User: The target is small ribosomal subunit protein uS8 from the Parcubacteria group.

Target sequence: MVRDPLSDFLVRVRNAQDAGKPETLVPYSALLWEVAKILERQGYLAKVDRRGKRTRRMIEAGLVYDTDGKGRITGVRRVSKLSKRVYKRAEELFSVKHGFGTQIVSTSKGLMTVEEARRANIGGEVLFEIW

Starting minibinder: MSEEFKKIYKEGYELSKAAIQKLDSEPVPDDLAELVQKANSDILLSFPYVMKKLREGDTGGDKEAIEVLEKNIKILKEFLAQ

Backbone model:
Amino acid sequence: MVRDPLSDFLVRVRNAQDAGKPETLVPYSALLWEVAKILERQGYLAKVDRRGKRTRRMIEAGLVYDTDGKGRITGVRRVSKLSKRVYKRAEELFSVKHGFGTQIVSTSKGLMTVEEARRANIGGEVLFEIW
Amino acid sequence: MSEEFKKIYKEGYELSKAAIQKLDSEPVPDDLAELVQKANSDILLSFPYVMKKLREGDTGGDKEAIEVLEKNIKILKEFLAQ
């Protein structure tokens, strides 16, 4: 009944990667744009661009593959859901298993990784985990 | 996909991971961070670019991608040496 555009985006990215596609297109939103730009910065997406007219604006996201041709994204887990939000204080933020992956946190200073949020000593809503 | 491309891509891929880690661990001037992030993106995009060219029947994509890789690997090596 209630749509979760972030979950839909993450699934679409995973599916495109698993299909071996060079890129995927999703409808633009400010939230998805910020998420995509963080994933680009973190090396999960290659090139993230905005394209199209205001009413049909799309996000184009390049997909990343390792040296064996396997997709860079191993897994994704939605943490905060529309039905149940998950908020954590800075000291409650922990990285995904040692050196593998990260969590994306929505803070009063914007979206950032759990590592960045801990350094800034700021908490927020934990949106999803990616590895 | 040529063995030459795979070898150079492996180097670029590993350098891109190191560069991301460095950008996350210390303050970097905005202009330099943007340059490095662009270099990372161009390196990582080269693999799906070659995949797309092969799917289209164009076997020359490897050579184009190698040129892009070599240019951006140099940028990353300079950044990481600082």
């Amino acid at each position: 009944m209630v749509r979760d555009p972030l979950s839909d985006f993450l699934v679409r990215v995973r599916n495109a990667q698993d299909a071996g596609k060079p890129e995927t297109l999703v409808p633009y939103s400010a939230l998805l744009w910020e998420v995509a730009k963080i994933l680009e910065r973190q090396g999960y997406l290659a090139k993230v661009d905005r394209r199209g007219k205001r009413t049909r604006r799309m996000i184009e996201a390049g997909l990343v593959y390792d040296t064996d041709g396997k997709g860079r994204i191993t897994g994704v887990r939605r943490v905060s859901k529309l039905s149940k939000r998950v908020y954590k204080r800075a000291e409650e933020l922990f990285s995904v298993k040692h050196g593998f992956g990260t969590q994306i946190v929505s803070t009063s200073k914007g979206l950032m990784t759990v590592e960045e949020a801990r350094r800034a000593n700021i908490g927020g809503e934990v949106l999803f985990e990616i590895w | 996909m040529s063995e030459e491309f795979k070898k150079i891509y492996k180097e670029g891929y590993e350098l891109s991971k190191a560069a991301i880690q460095k950008l996350d661990s210390e303050p970097v001037p905005d202009d330099l961070a943007e340059l490095v992030q662009k270099a990372n993106s161009d390196i990582l995009l080269s693999f799906p670019y070659v995949m797309k060219k092969l799917r289209e029947g164009d076997t020359g994509g490897d050579k184009e991608a190698i040129e892009v890789l070599e240019k951006n690997i140099k940028i990353l090596k300079e950044f990481l040496a600082q």

Expert: All structures and outcomes here are a structural model's predictions, plausible but untested by experiment.

User: What does L44I/F47H do in the binder's second helix?

Expert: It gives a large predicted loss. In the parent, the best design so far, L44 rests on target V64 and F47 on target Y65 and G69. The mutant has no reliable placement. Isoleucine's different branching or histidine's polarity could spoil this nonpolar packing.

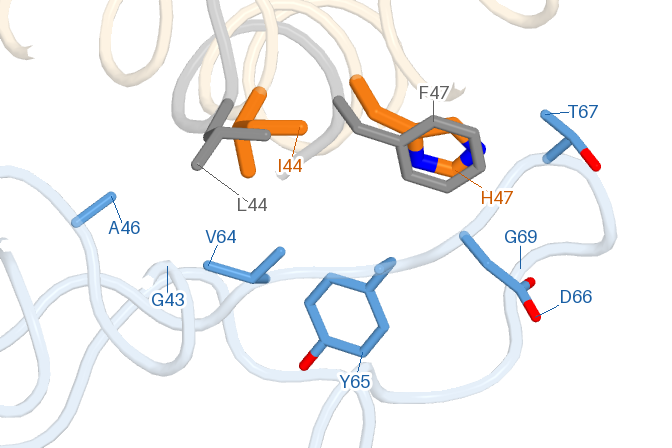
L44I/F47H near target V64, Y65 and G69, with old side chains gray, new ones orange and target residues blue. Only one of the repeated predictions is pictured each time, with dashes for its possible hydrogen bonds; the description keeps to bonds found in a majority of the models.

User: And D24L, in the first helix?

Expert: That is a predicted loss. Binder D24 hydrogen-bonds to target Q42 but lies near the similarly charged target E116. Leucine leans on target R41 instead, and binder M51 leaves target G20. Losing the hydrogen bond may outweigh any relief from repulsion.

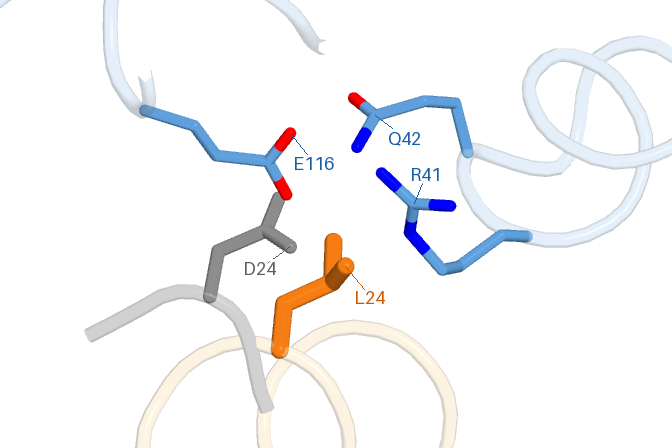
D24L beside target R41, Q42 and E116.

User: How does Y9L/L44F fare?

Expert: The predicted loss is large. Binder Y9, in the first helix, hydrogen-bonds to the backbone of target Y65 and lies against target T67, but the mutant cannot be placed with confidence. Leucine lacks the hydroxyl, and phenylalanine may crowd target V64.

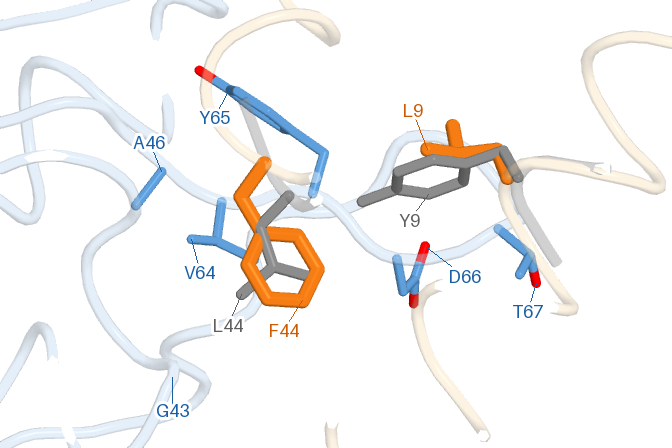
Y9L/L44F overlaid on the parent's pose, near target V64, Y65 and T67.

User: What about Y9L/L45F?

Expert: Again there is a large predicted loss. Besides removing the Y9 hydroxyl, it enlarges binder L45, which fits against target A46 and K47. No dependable arrangement emerges, and either replacement could be responsible.

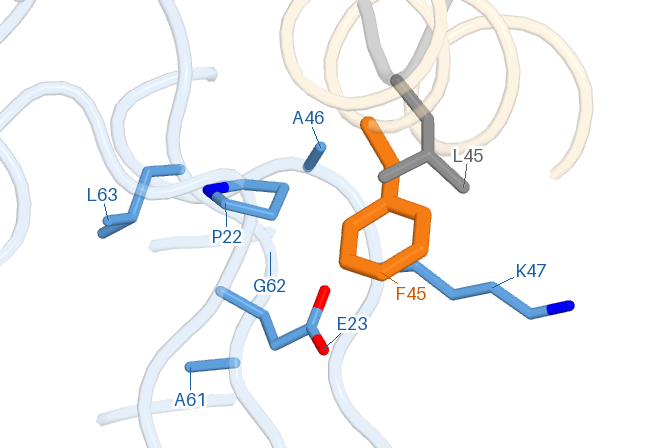
L45F overlaid on the parent's pose, near target A46 and K47.

User: What happens with K10N/Y13N in the first helix?

Expert: A large predicted loss follows. Binder K10 and Y13 lie against target T67 and D66, respectively. N10 only grazes T67, while N13 hydrogen-bonds to target R72. Binder F47 and M51 also lose contacts, so the new bond apparently cannot repay the lost packing.

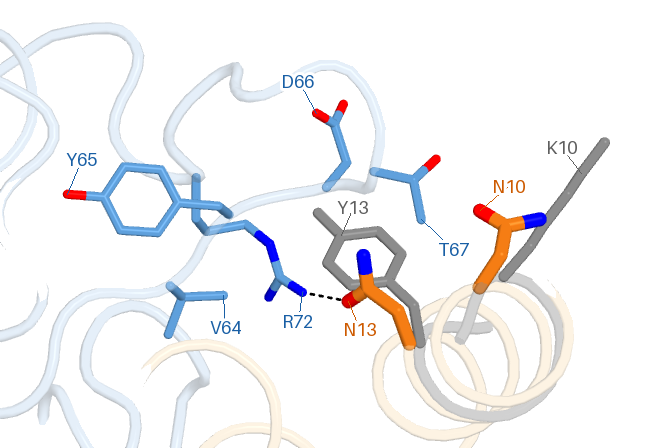
K10N/Y13N with target D66, T67 and R72.

User: And K10H alone?

Expert: It too brings a large predicted loss. Histidine sits against target T67 as lysine does, and binder Y9 adds contact with target D66. These contacts do not explain the result.

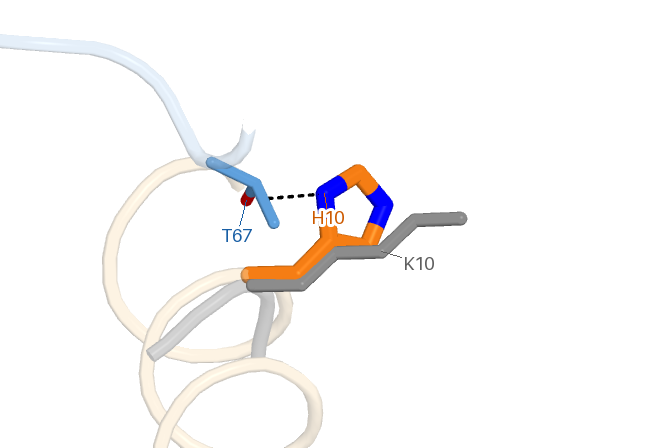
K10H next to target T67.

User: How does I20K/K52L compare with the parent?

Expert: It shows a large predicted loss. In the first helix, K20 keeps isoleucine's contact with target Q42 and adds a hydrogen bond, but binder D24 loses its own bond to Q42, suggesting competition. In the second helix, L52 just brushes target P22, where lysine has no stable partner.

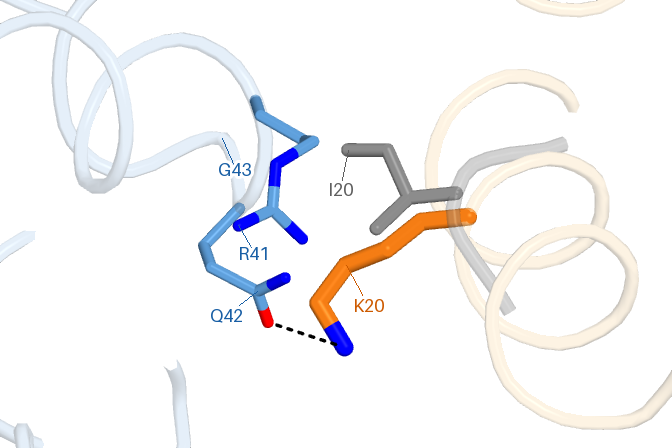
I20K by target R41, Q42 and G43.

User: What does K52H do?

Expert: The prediction is essentially unchanged. Neither side chain holds a lasting contact with the target, which probably explains the tolerance. The parent keeps K52.

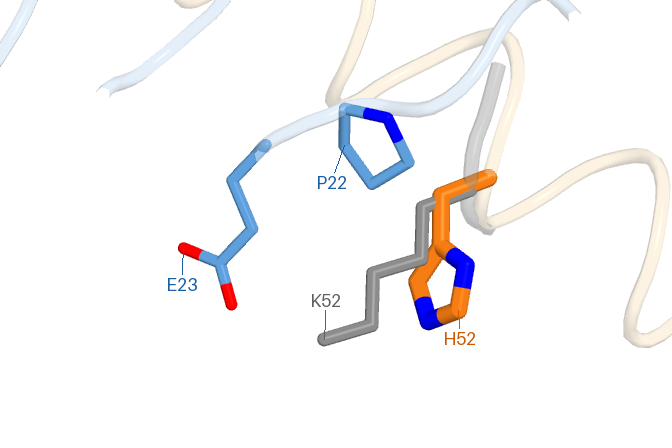
K52H near target P22 and E23.

User: And Y9I/K10T?

Expert: This mutant suffers a large predicted loss. Both parent residues touch target T67, and their shorter, beta-branched replacements may reach it poorly and suit the helix less. The mutant's position is too uncertain to assign contacts.

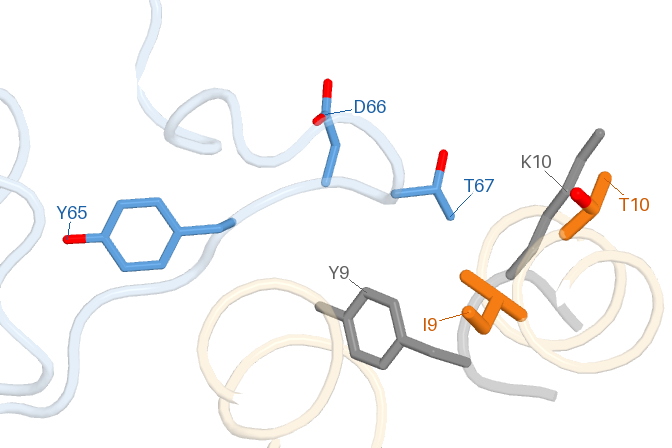
Y9I/K10T with target Y65, D66 and T67.

User: What comes of Y9V/D24N?

Expert: The result is a large predicted loss. Valine still touches target T67 but loses the bond to target Y65. Asparagine keeps the bond to target Q42, meets target E115 and makes a backbone hydrogen bond with target R119. The binder shifts, and its F47, P48 and M51 shed contacts, perhaps because Y9 no longer anchors it.

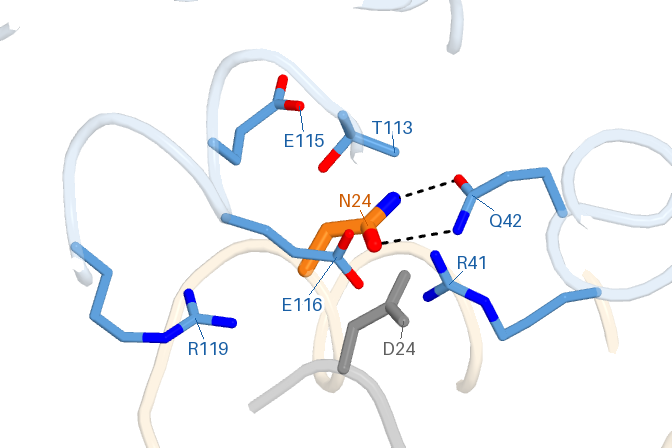
D24N among target Q42, E115, E116 and R119.

User: How about Y13K/I20W?

Expert: A large loss is predicted. Binder Y13 and I20 contact target D66 and Q42 in the parent, whereas the mutant finds no clear docking position. Removing one ring may cost packing, and adding the other may cause crowding.

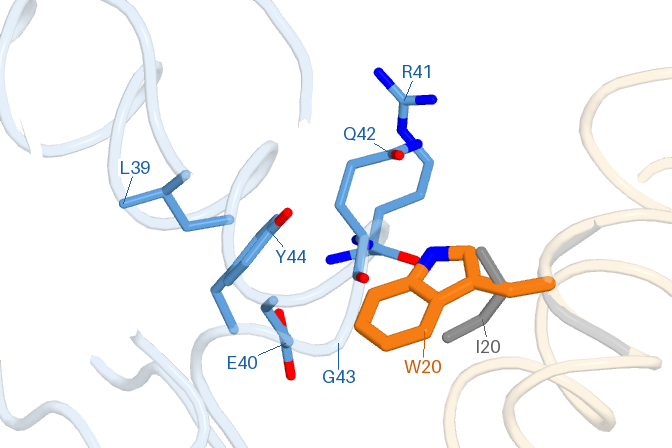
I20W overlaid on the parent's pose, near target R41, Q42 and G43.

User: What does P27D/P48Y do?

Expert: It gives a predicted gain and becomes the parent. In the binder's loop, P27 has no regular partner, while D27 forms a salt bridge with target R119. In the second helix, P48 touches target P22 and Y65; Y48 instead spans target P22, K47 and G62 and hydrogen-bonds to target E23. Charge pairing and the ring's longer reach could both help. Elsewhere, binder K6 meets target T67 as binder K10 eases away, and binder L45 and F47 lose some packing.

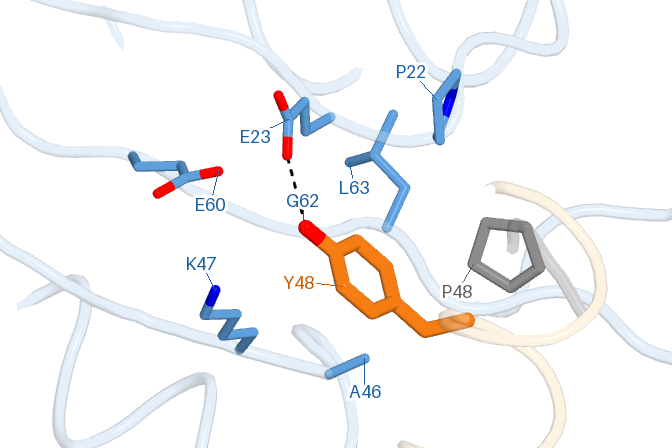
P48Y with target P22, E23, K47 and G62.

User: On that parent, what about Y9S/K10Y?

Expert: It produces a large predicted loss. Serine is probably too short to reproduce Y9's bond to target Y65 or its packing against target D66 and T67. A tyrosine next door, where K10 only skims T67, does not rescue it, and the complex is poorly defined.

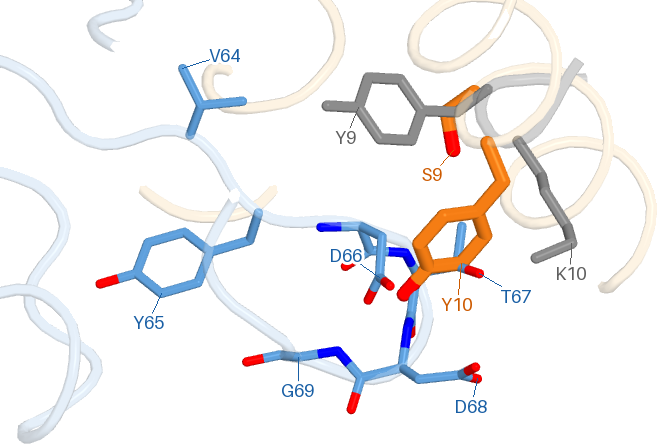
Y9S/K10Y overlaid on the parent's pose, near target Y65, D66 and T67.

User: And K10I/Q37M?

Expert: Here too the predicted loss is large. Binder Q37, in the second helix, lies against target R41, and K10 sits at the edge of target T67. Hydrophobic replacements may suit these polar surroundings poorly, but there is no trustworthy structure to check.

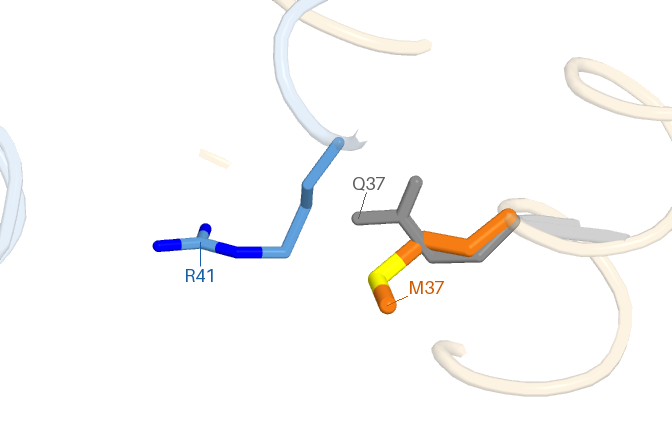
Q37M overlaid on the parent's pose, beside target R41.

User: What is the effect of Y48E?

Expert: It causes a large predicted loss. The binder no longer settles convincingly on the target. Glutamate removes the ring covering target P22, K47 and G62 and would put a negative charge near target E23, plausibly trading a hydrogen bond for repulsion.

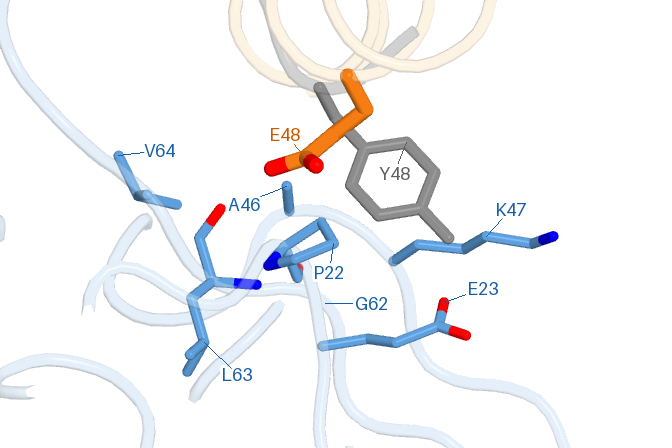
Y48E overlaid on the parent's pose, near target P22, E23 and K47.

User: How does K10L do?

Expert: It comes out as a predicted loss. Leucine, like lysine, hardly reaches target T67. Binder K52 gains a salt bridge with target E60, but binder Y9 loses its packing against T67, which may matter more.

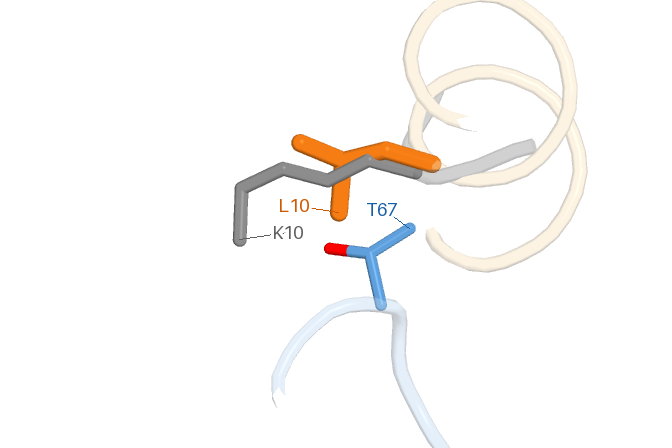
K10L beside target T67.

User: What about K6L/L23E in the first helix?

Expert: That pair means a large predicted loss. Binder K6 rests on target T67 and binder L23 lightly touches target R119. Glutamate might seem a match for that arginine, but the mutant's placement is unresolved, leaving the cause unclear.

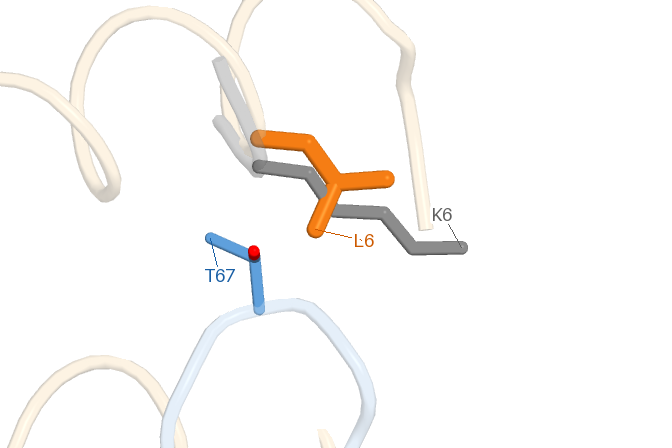
K6L beside target T67.

User: And M51Y in the second helix?

Expert: This replacement yields a predicted gain and is carried forward. Tyrosine preserves methionine's contacts with target P22 and Y65, then adds packing and a hydrogen bond at the backbone of target G20. Glycine leaves its backbone accessible, which probably suits a ring tipped with a hydroxyl.

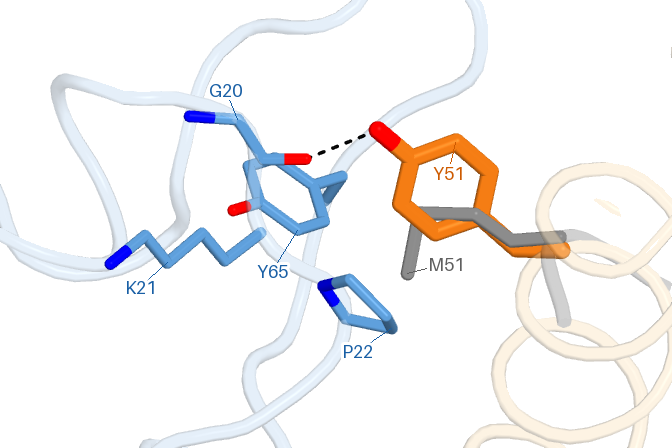
M51Y with target G20, P22 and Y65.

User: What does D24N/R55K do?

Expert: A gain is predicted, and both replacements are kept. Like D24, N24 hydrogen-bonds to target Q42, touches target E115 and has a backbone bond with target R119, but it brings no negative charge near target E115 and E116. In the second helix, K55 exchanges arginine's bond to the backbone of target G20 for packing against target P22. Reduced repulsion is a plausible cause, though neither replacement is tested alone. The earlier loss with D24N may therefore reflect Y9V or the different parent.

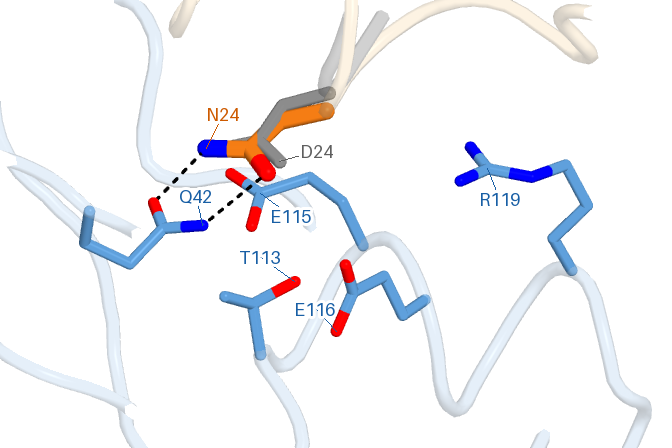
D24N among target Q42, E115, E116 and R119.

User: Which design is best overall?

Expert: The D24N/P27D/P48Y/M51Y/R55K mutant, a large predicted gain over the start, with a confidently modelled interface.

Its sequence: MSEEFKKIYKEGYELSKAAIQKLNSEDVPDDLAELVQKANSDILLSFYYVYKKLKEGDTGGDKEAIEVLEKNIKILKEFLAQ

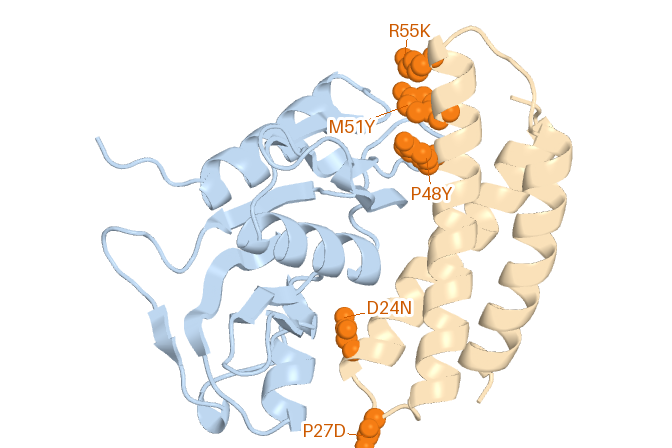
The whole final complex, with the target pale blue, the binder pale orange and side chains that differ from the start as orange spheres.

User: What does this target want from a binder?

Expert: The predictions favor tyrosines that both pack and hydrogen-bond: binder Y9 at the backbone of target Y65, Y48 at target E23, and Y51 at the backbone of target G20. Single replacements support Y48 and Y51. Every mutant lacking Y9 loses heavily, though each carries a second change.

They also favor a neutral hydrogen-bonding residue at binder position 24, beside target Q42 and the acidic E115 and E116. Aspartate at 27 and lysine at 55 each arrive in a favorable pair, although D27 ends up packing against target R119 without its salt bridge. Binder K52 ends up pairing with target E23 and E60. Binder Y13, I20, L44, L45 and F47 supply supporting packing and seem worth keeping, on evidence from double mutants only.

The predictions argue against removing the Y9 ring, placing glutamate at 48 or leucine at 24, and replacing K10, which is more sensitive than its light contact suggests.